# Minibinder variants against an Empedobacter sorting domain protein

A lone arginine sits among the loops of the binding site on this target, the secretion system C-terminal sorting domain-containing protein from Empedobacter. The binder is a 90-residue minibinder.

Target sequence: MKKFYSLVAVATLSAFSVAQAQEVILNQTFDAYTGAGGNDGQWGGALSQPAISDGVDEATGFEYIKAYQASGAVKIGTGSAQGSAITPKLAGLNGNATLTFRAGAWSTNNEKTTLLLEISGGGTLSVSEVELTKGAFKEFSVNIIGGTSETRITFKGFQPASSRFFLDDVKVTTGNLGTIDYTDAAKAISNTLWTNTASFNVKDKTAVEVYNMNGQLVKSFEVKGNQSVDVSSLVKGAYVVKTTVNGKTSTQKVVKK

Starting binder sequence: QESKFTEEEAKKIVKRVVSIVAKKEGAENVKKVLSGPDADPNEPVDADDLQDFLKKNKEAFGGTVFVDEDIKRILKIFNEYLEEEAKKEQ

The two are predicted to dock like this:
Amino acid sequence: MKKFYSLVAVATLSAFSVAQAQEVILNQTFDAYTGAGGNDGQWGGALSQPAISDGVDEATGFEYIKAYQASGAVKIGTGSAQGSAITPKLAGLNGNATLTFRAGAWSTNNEKTTLLLEISGGGTLSVSEVELTKGAFKEFSVNIIGGTSETRITFKGFQPASSRFFLDDVKVTTGNLGTIDYTDAAKAISNTLWTNTASFNVKDKTAVEVYNMNGQLVKSFEVKGNQSVDVSSLVKGAYVVKTTVNGKTSTQKVVKK
Amino acid sequence: QESKFTEEEAKKIVKRVVSIVAKKEGAENVKKVLSGPDADPNEPVDADDLQDFLKKNKEAFGGTVFVDEDIKRILKIFNEYLEEEAKKEQ
């Protein structure tokens, strides 16, 4: 008498996470706004700028302080008052997402061009500020890590005075993490195609967190100097690697073969 | 589209703006009050700052709602006034 039991595959393991399809959960183009500025090439001065009441704007669902309609865009702040824009709750967010937007600074000589980014209701942003260009839009891509359906993003002028900006094309897309493009960003990861080892070249002790495309933390370690780490246990796929040193965070996309 | 204010009415509004600032902060501080403490003295006051000032002080203007055409006319006259005042200090 011989019994053969069907082997139950126990390795249904975290390695079989279902890849989440990309979904656009916010795509605010501000097309309802009919003022002047930004997209029409005007960046200061005596613009037609219908004021938007402080609070939640019904046309966009955004919550504002000191906002004005621009040309298919919103203008935030005055020369004497700090302004902000807060997204509606990012319903449908459950994990990682990419925030993309266009922004540019008001063009006066003393305007502060740093834009603050804040997050509430769950998650973290890969950066807390970006640098704008006076008189031109620039495109930005920022990662939302571990977001929730209660998550909101705040765009805020840097200081109480002279930190005005235009904001446009605010989009949140799930299922991918974008790359931050900084002119002087240091790349901690030596290779972006992983097989058995991940190589790092860092000056200081660096915390490393590896996230899958579902936003789950799958590996965490510290590195210093020229160091390689065994990643052979990671399943094939795309990952986002977050590195933190002295409170400064950077991200890179890698592919595991 | 045209402002509901004549040029003479807009001049009176400009005089009232200046008067409010002079009473509270001194006439030399008009640009700093509207455009902030770091305002470049050689740059004009922007429409957003004039709009915000008028809104903050709407009781002094009888509760008037200023539309974009009003702001454009008032702002032009206001910056002409500021430019003339700057010439007197040279």
């Amino acid at each position: 008498m011989k019994k053969f039991y069907s082997l139950v595959a126990v390795a249904t393991l975290s390695a079989f996470s279902v890849a989440q399809a990309q979904e656009v959960i916010l795509n605010q183009t501000f097309d309802a706004y009919t003022g002047a500025g930004g997209n029409d090439g005007q960046w200061g001065g005596a613009l037609s700028q219908p004021a938007i009441s402080d609070g939640v704007d019904e046309a966009t669902g955004f919550e504002y302080i000191k906002a004005y309609q621009a040309s298919g865009a919103v203008k935030i702040g005055t020369g004497s008052a700090q302004g902000s824009a807060i997204t509606p709750k990012l319903a449908g967010l459950n994990g990682n997402a990419t925030l993309t937007f266009r922004a540019g600074a008001w063009s006066t000589n003393n305007e502060k061009t740093t834009l603050l980014l804040e997050i509430s209701g769950g998650g973290t942003l890969s950066v807390s500020e970006v640098e704008l260009t006076k008189g031109a839009f620039k495109e930005f891509s920022v990662n939302i890590i571990g977001g929730t359906s209660e998550t909101r993003i705040t765009f805020k002028g840097f200081q109480p005075a002279s930190s005005r900006f235009f904001l446009d094309d605010v989009k949140v897309t799930t299922g991918n993490l974008g790359t931050i493009d900084y002119t002087d960003a240091a790349k901690a990861i030596s290779n972006t195609l992983w097989t058995n080892t991940a190589s790092f070249n860092v000056k200081d002790k660096t915390a490393v967190e590896v996230y899958n495309m579902n936003g789950q933390l799958v590996k965490s370690f510290e590195v210093k100097g020229n160091q390689s780490v065994d990643v052979s246990s990671l399943v094939k796929g795309a990952y986002v690697v977050k590195t933190t040193v002295n409170g400064k965070t950077s991200t890179q996309k890698v592919v595991k073969k | 589209q045209e402002s509901k204010f004549t040029e003479e009415e807009a001049k009176k509004i400009v005089k009232r703006v200046v008067s409010i600032v002079a009473k509270k902060e001194g006439a030399e501080n008009v640009k700093k009050v509207l455009s902030g403490p770091d305002a470049d003295p050689n740059e004009p006051v922007d429409a957003d700052d004039l709009q915000d000032f008028l809104k903050k002080n709407k009781e002094a203007f009888g509760g008037t709602v200023f539309v974009d055409e009003d702001i454009k006319r008032i702002l032009k006259i206001f910056n002409e006034y500021l430019e003339e005042e700057a010439k007197k200090e040279q």

All structures and mutation effects here come from computational prediction, and none is measured. Each round mutates the running best, initially the starting binder. Residues belong to the binder unless marked as the target's.

## Round 1: Asp52→Asn

Asp52, in helix 3, forms a salt bridge with target Lys66 and rests against target Thr78. The Asp52→Asn variant's predicted affinity for the target decreases, and the mutation is dropped.

The variant cannot be placed reliably on the target. Asparagine keeps the shape but not the charge, so losing the salt bridge is the likely cost.

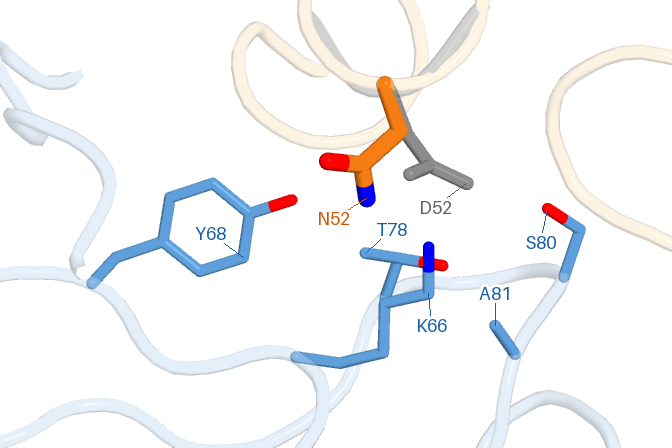
Asp52→Asn overlaid on the earlier pose, with the old side chain gray, the new one orange, and target residues including Lys66 and Thr78 blue. Only one of the repeated predictions is pictured each time, with dashes for its possible hydrogen bonds; the text counts only contacts that most of the models share.

## Round 2: Glu43→Thr and Gln51→Met

Loop residue Glu43 hydrogen-bonds to target Asn109, while Gln51 in helix 3 bonds to the backbone of target Gln49 and leans on target Tyr68. This variant's affinity is estimated to be lower than that of the running best, so neither mutation stays.

No dependable pose emerges. Methionine cannot replace glutamine's hydrogen bond and threonine has less reach than glutamate, so either could be responsible.

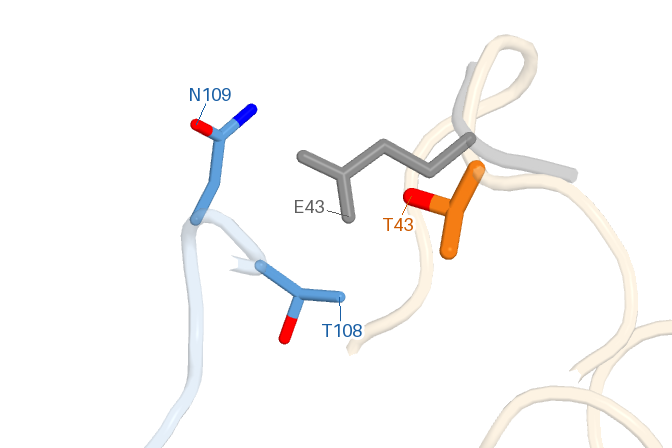
Glu43→Thr overlaid on the earlier pose, beside target Thr108 and Asn109.

## Round 3: Leu34→Phe and Asp68→Leu

Leu34, in helix 2, bonds through its backbone to target Ser80. Asp68, in helix 4, hydrogen-bonds to target Ser48 and touches target Pro50. With both mutations, predicted binding goes up sharply, making this the running best.

Phe34 only grazes target Gly79 and Ser80, and Leu68 sits against target Ser48. Elsewhere, Asp46 gives up target Trp106 and gains target Lys75, Thr78 and Gly79. The new salt bridge to that lysine may help, as may removing the charge at position 68, but neither mutation can be credited alone.

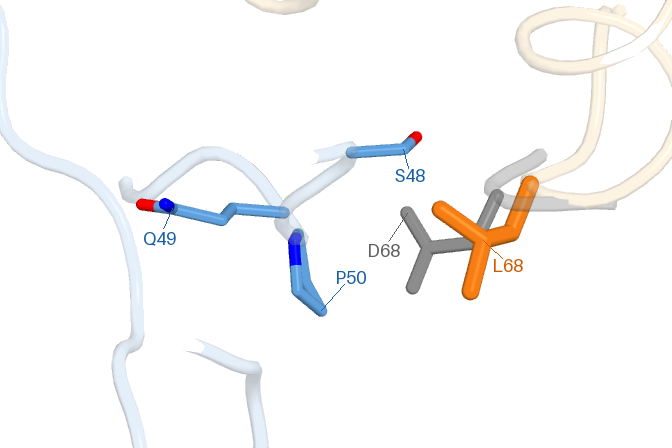
Asp68→Leu beside target Ser48, Gln49 and Pro50.

## Round 4: Asp46→Ser and Asp49→Gln

Loop residue Asp46 forms salt bridges with target Lys75 and Arg164. Asp49, in helix 3, hydrogen-bonds to the target's Thr78–Ser80 loop. The variant's modelled affinity decreases greatly, and both mutations are discarded.

Its placement is uncertain. Removing two carboxylates probably leaves both the target's positive charges and its loop donors without good partners.

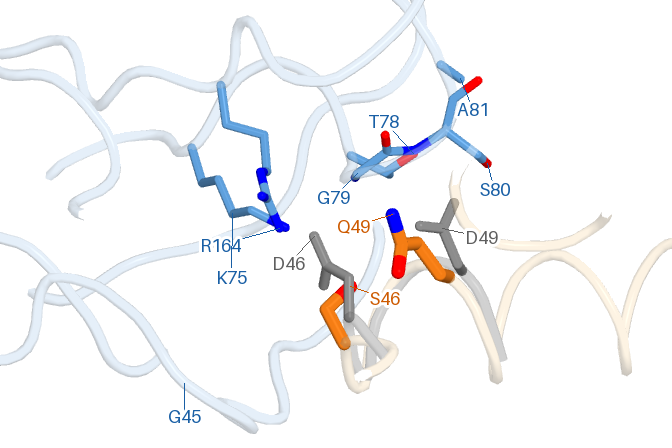
Asp46→Ser and Asp49→Gln overlaid on the earlier pose, near target Lys75, Thr78, Ser80 and Arg164.

## Round 5: Asp38→Pro and Asp46→Ala

The backbone of loop residue Asp38 bonds to target Asn110, and Asp46 pairs with target Lys75 and Arg164. Affinity is estimated to be far below that of the running best, which stands.

The prediction settles on no clear pose. Alanine cannot form salt bridges and proline may distort the loop, but their effects are not separated here.

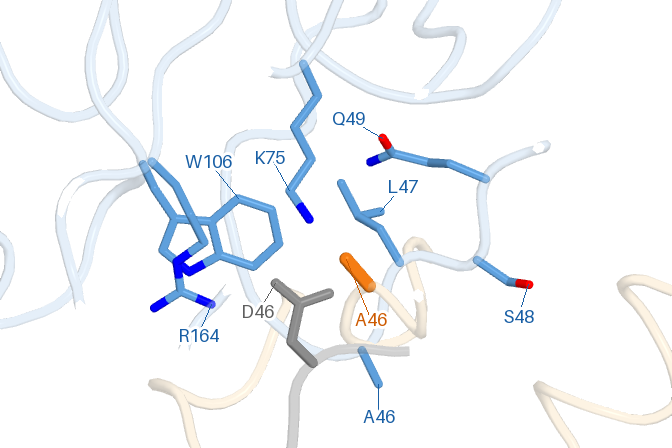
Asp46→Ala overlaid on the earlier pose, near target Lys75, Trp106 and Arg164.

## Round 6: Gly36→His

Gly36, in the loop, lightly brushes target Gly79, Ser80 and Ala161. With Gly36→His, predicted binding goes down, so glycine stays.

Histidine lies against target Pro160 and Ala161, but Asp49 loses its bond to target Gly79 and Leu75 leaves target Ala46. The added bulk seems to disturb more than it contributes.

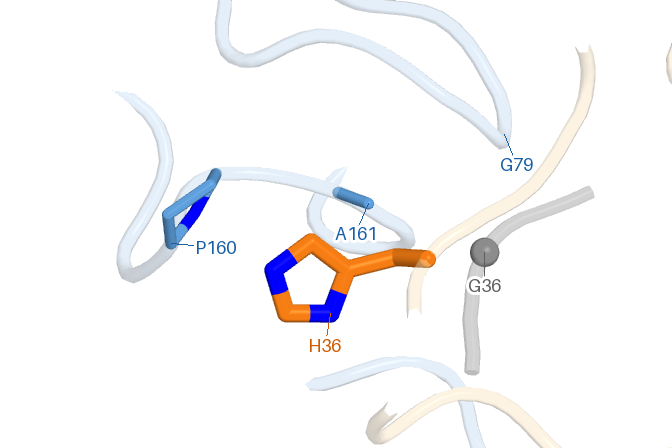
Gly36→His beside target Gly79, Pro160 and Ala161.

## Round 7: Asp46→Thr

Besides its salt bridges, Asp46 touches target Thr78 and bonds to the backbone of target Gly79. The Asp46→Thr variant's computed affinity decreases, and aspartate is retained.

Threonine scarcely reaches target Gly79 and Arg164. The binder shifts, and Asp48 picks up a salt bridge to that arginine, which may partly offset the missing charge.

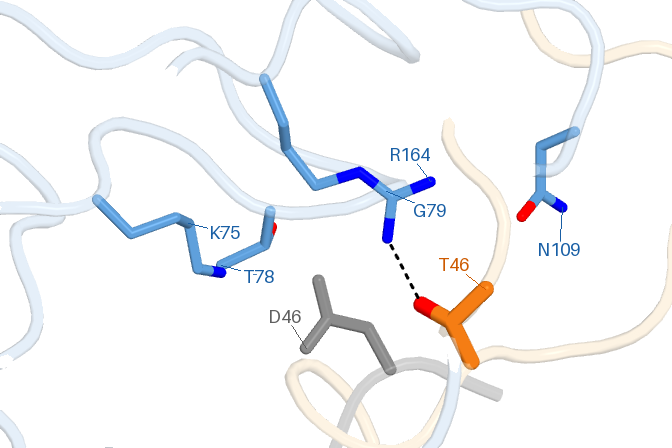
Asp46→Thr near target Lys75, Gly79 and Arg164.

## Round 8: Asp40→Thr and Pro44→Phe

In the loop, Asp40 hydrogen-bonds to target Asn109, while Pro44 has no consistent partner. This variant's affinity is estimated to be lower than that of the running best, and it is set aside.

Thr40 only skims target Asn109 and Asn110, Phe44 finds no lasting contact, and Asp46 loses its bridge to target Lys75. The missing hydrogen bond or a loop loosened without proline could explain the decline.

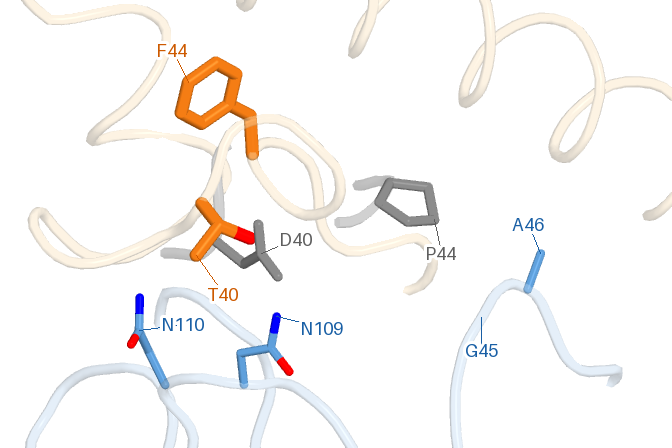
Asp40→Thr and Pro44→Phe with target Gly45, Ala46, Asn109 and Asn110.

## Round 9: Ser35→Thr and Leu68→Asn

Loop residue Ser35 makes glancing contact with target Gly79, Ser80 and Ser162, and Leu68 rests on target Ser48. Predicted binding goes up with this pair, and both are carried forward.

Thr35 behaves much as serine does. Asn68 hydrogen-bonds to target Ser48 and also touches target Pro50. A neutral amide plausibly suits this spot by offering a hydrogen bond without aspartate's charge, though its effect is not isolated.

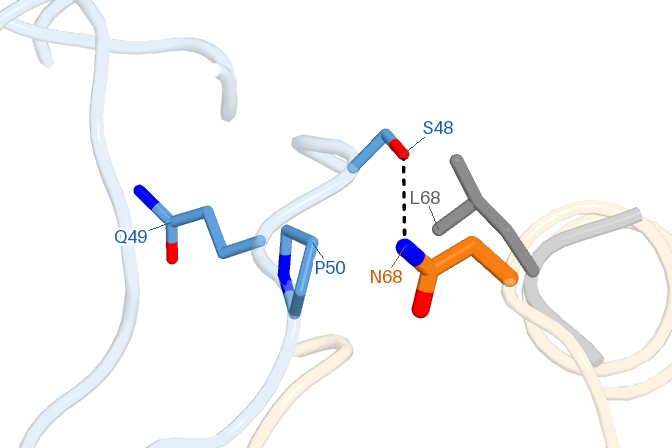
Leu68→Asn beside target Ser48, Gln49 and Pro50.

## Round 10: Asp48→Ile

Asp48, in helix 3, forms a salt bridge with target Lys75 and lies against target Gln49 and Tyr68. The Asp48→Ile variant's predicted affinity decreases steeply, leaving the running best unchanged.

Isoleucine keeps that packing and adds target Thr78, but the pose moves and hydrogen bonds from Asp38, Asp40 and Gln51 break or change partner. Nonpolar contact apparently cannot replace the charge pair.

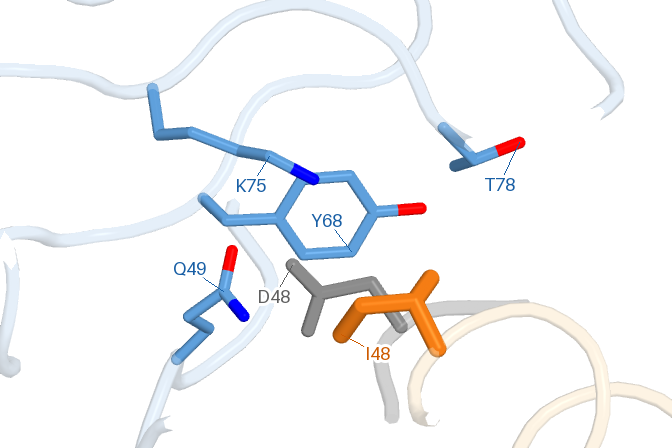
Asp48→Ile among target Gln49, Tyr68, Lys75 and Thr78.

## Round 11: Asp49→Phe and Asp52→Ile

Asp49 hydrogen-bonds to target Thr78, Gly79 and Ser80, while Asp52 pairs with target Lys66 and bonds to target Tyr68. Affinity is estimated to be much lower than that of the running best, so both aspartates remain.

There is no trustworthy pose to inspect. Neither new side chain can make those polar bonds, and phenylalanine may also crowd the target loop.

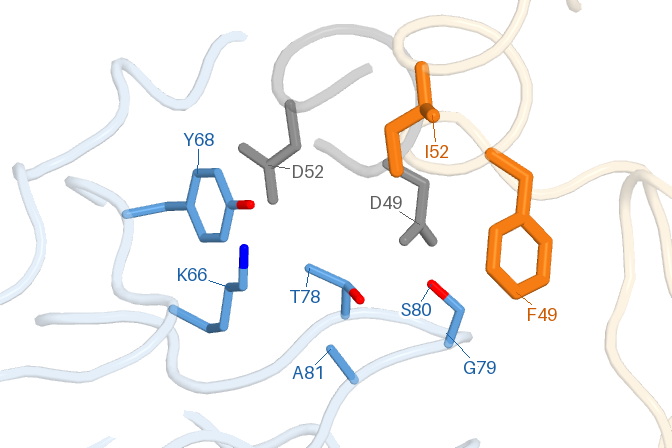
Asp49→Phe and Asp52→Ile overlaid on the earlier pose, near target Lys66, Tyr68, Thr78 and Ser80.

## Round 12: Asp46→Ser

Asp46 now bridges target Lys75 and Arg164, bonds to target Gly79 and touches target Trp106. With Asp46→Ser alone, predicted binding goes down sharply, and the mutation is rejected.

The new contacts cannot be assigned with confidence. Since serine and threonine each fall short on their own, a hydroxyl appears to be a poor substitute for this carboxylate.

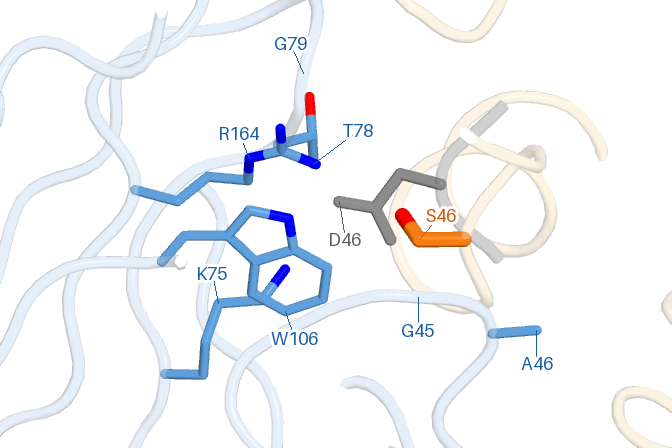
Asp46→Ser near target Lys75, Trp106 and Arg164.

## Round 13: Ala47→Gly

Ala47, in helix 3, only just reaches target Leu47. The Ala47→Gly variant's predicted affinity increases, and it becomes the running best.

Gly47 forms a backbone-to-backbone hydrogen bond with target Leu47. Asp48 gains a bond to the backbone of target Gln49 and Pro44 settles against target Ala46, although Asp46 releases target Gly79. Removing the methyl group probably lets the two main chains approach more closely.

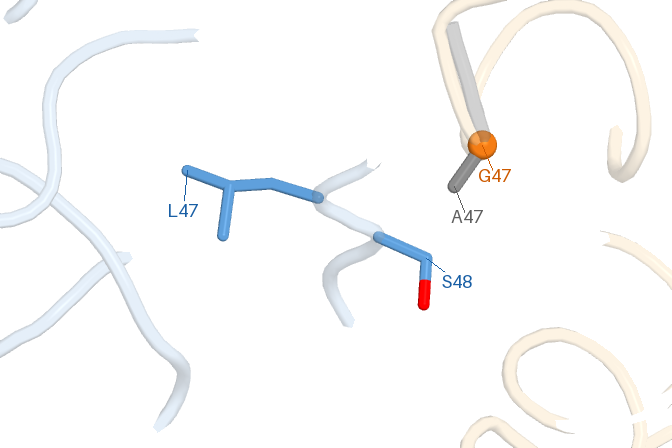
Ala47→Gly beside target Leu47 and Ser48.

## Round 14: Asp46→Gln and Asp48→His

Both aspartates pair with target Lys75, and Asp46 also pairs with target Arg164. This variant's affinity is estimated to be far lower than that of the running best, and neither mutation is kept.

The binder's position is unresolved. Both replacements are polar but lack negative charge, which suggests that polarity alone does not satisfy this basic patch.

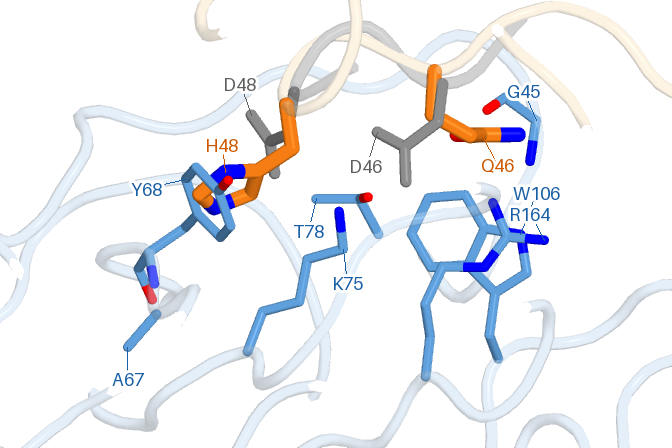
Asp46→Gln and Asp48→His overlaid on the earlier pose, near target Tyr68, Lys75, Trp106 and Arg164.

## Round 15: Gly47→Tyr and Asp49→Tyr

Gly47 bonds to the backbone of target Leu47, and Asp49 to the target's Thr78–Ser80 loop. With two tyrosines, predicted binding goes down heavily, and the running best holds.

No reliable complex is predicted. The rings may be too large for these close contacts, and the Asp49 carboxylate is lost as well.

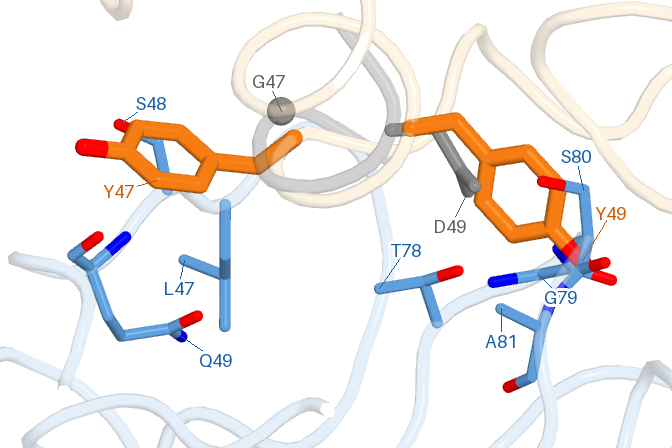
Gly47→Tyr and Asp49→Tyr overlaid on the earlier pose, near target Leu47, Thr78, Gly79 and Ser80.

## The overall best and what the target wants

The round 13 design ranks highest, with predicted binding far above that of the start and a confidently modelled interface. It differs from the start by Leu34→Phe, Ser35→Thr, Ala47→Gly and Asp68→Asn.

Final binder sequence: QESKFTEEEAKKIVKRVVSIVAKKEGAENVKKVFTGPDADPNEPVDGDDLQDFLKKNKEAFGGTVFVNEDIKRILKIFNEYLEEEAKKEQ

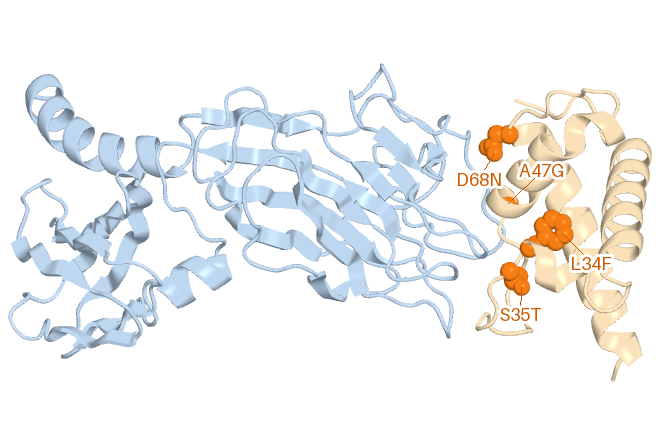
The whole final complex, with the target pale blue, the binder pale orange and side chains that differ from the start as orange spheres.

The predictions favor a cluster of aspartates at the center of the interface. Asp46 pairs with target Lys75 and Arg164, Asp48 with target Lys75, and Asp52 with target Lys66. Asp49 hydrogen-bonds to the target's Thr78–Ser80 loop, although it is only ever mutated alongside another residue.

Around this cluster, they favor glycine at positions 36 and 47, where the two backbones meet. On evidence from paired mutations only, they also favor a neutral hydrogen-bonding side chain at 68 and keeping the polar residues at 40, 43 and 51. The changes to avoid are neutralizing the aspartates, trading them for hydrophobic packing, and adding bulk where the main chains come close.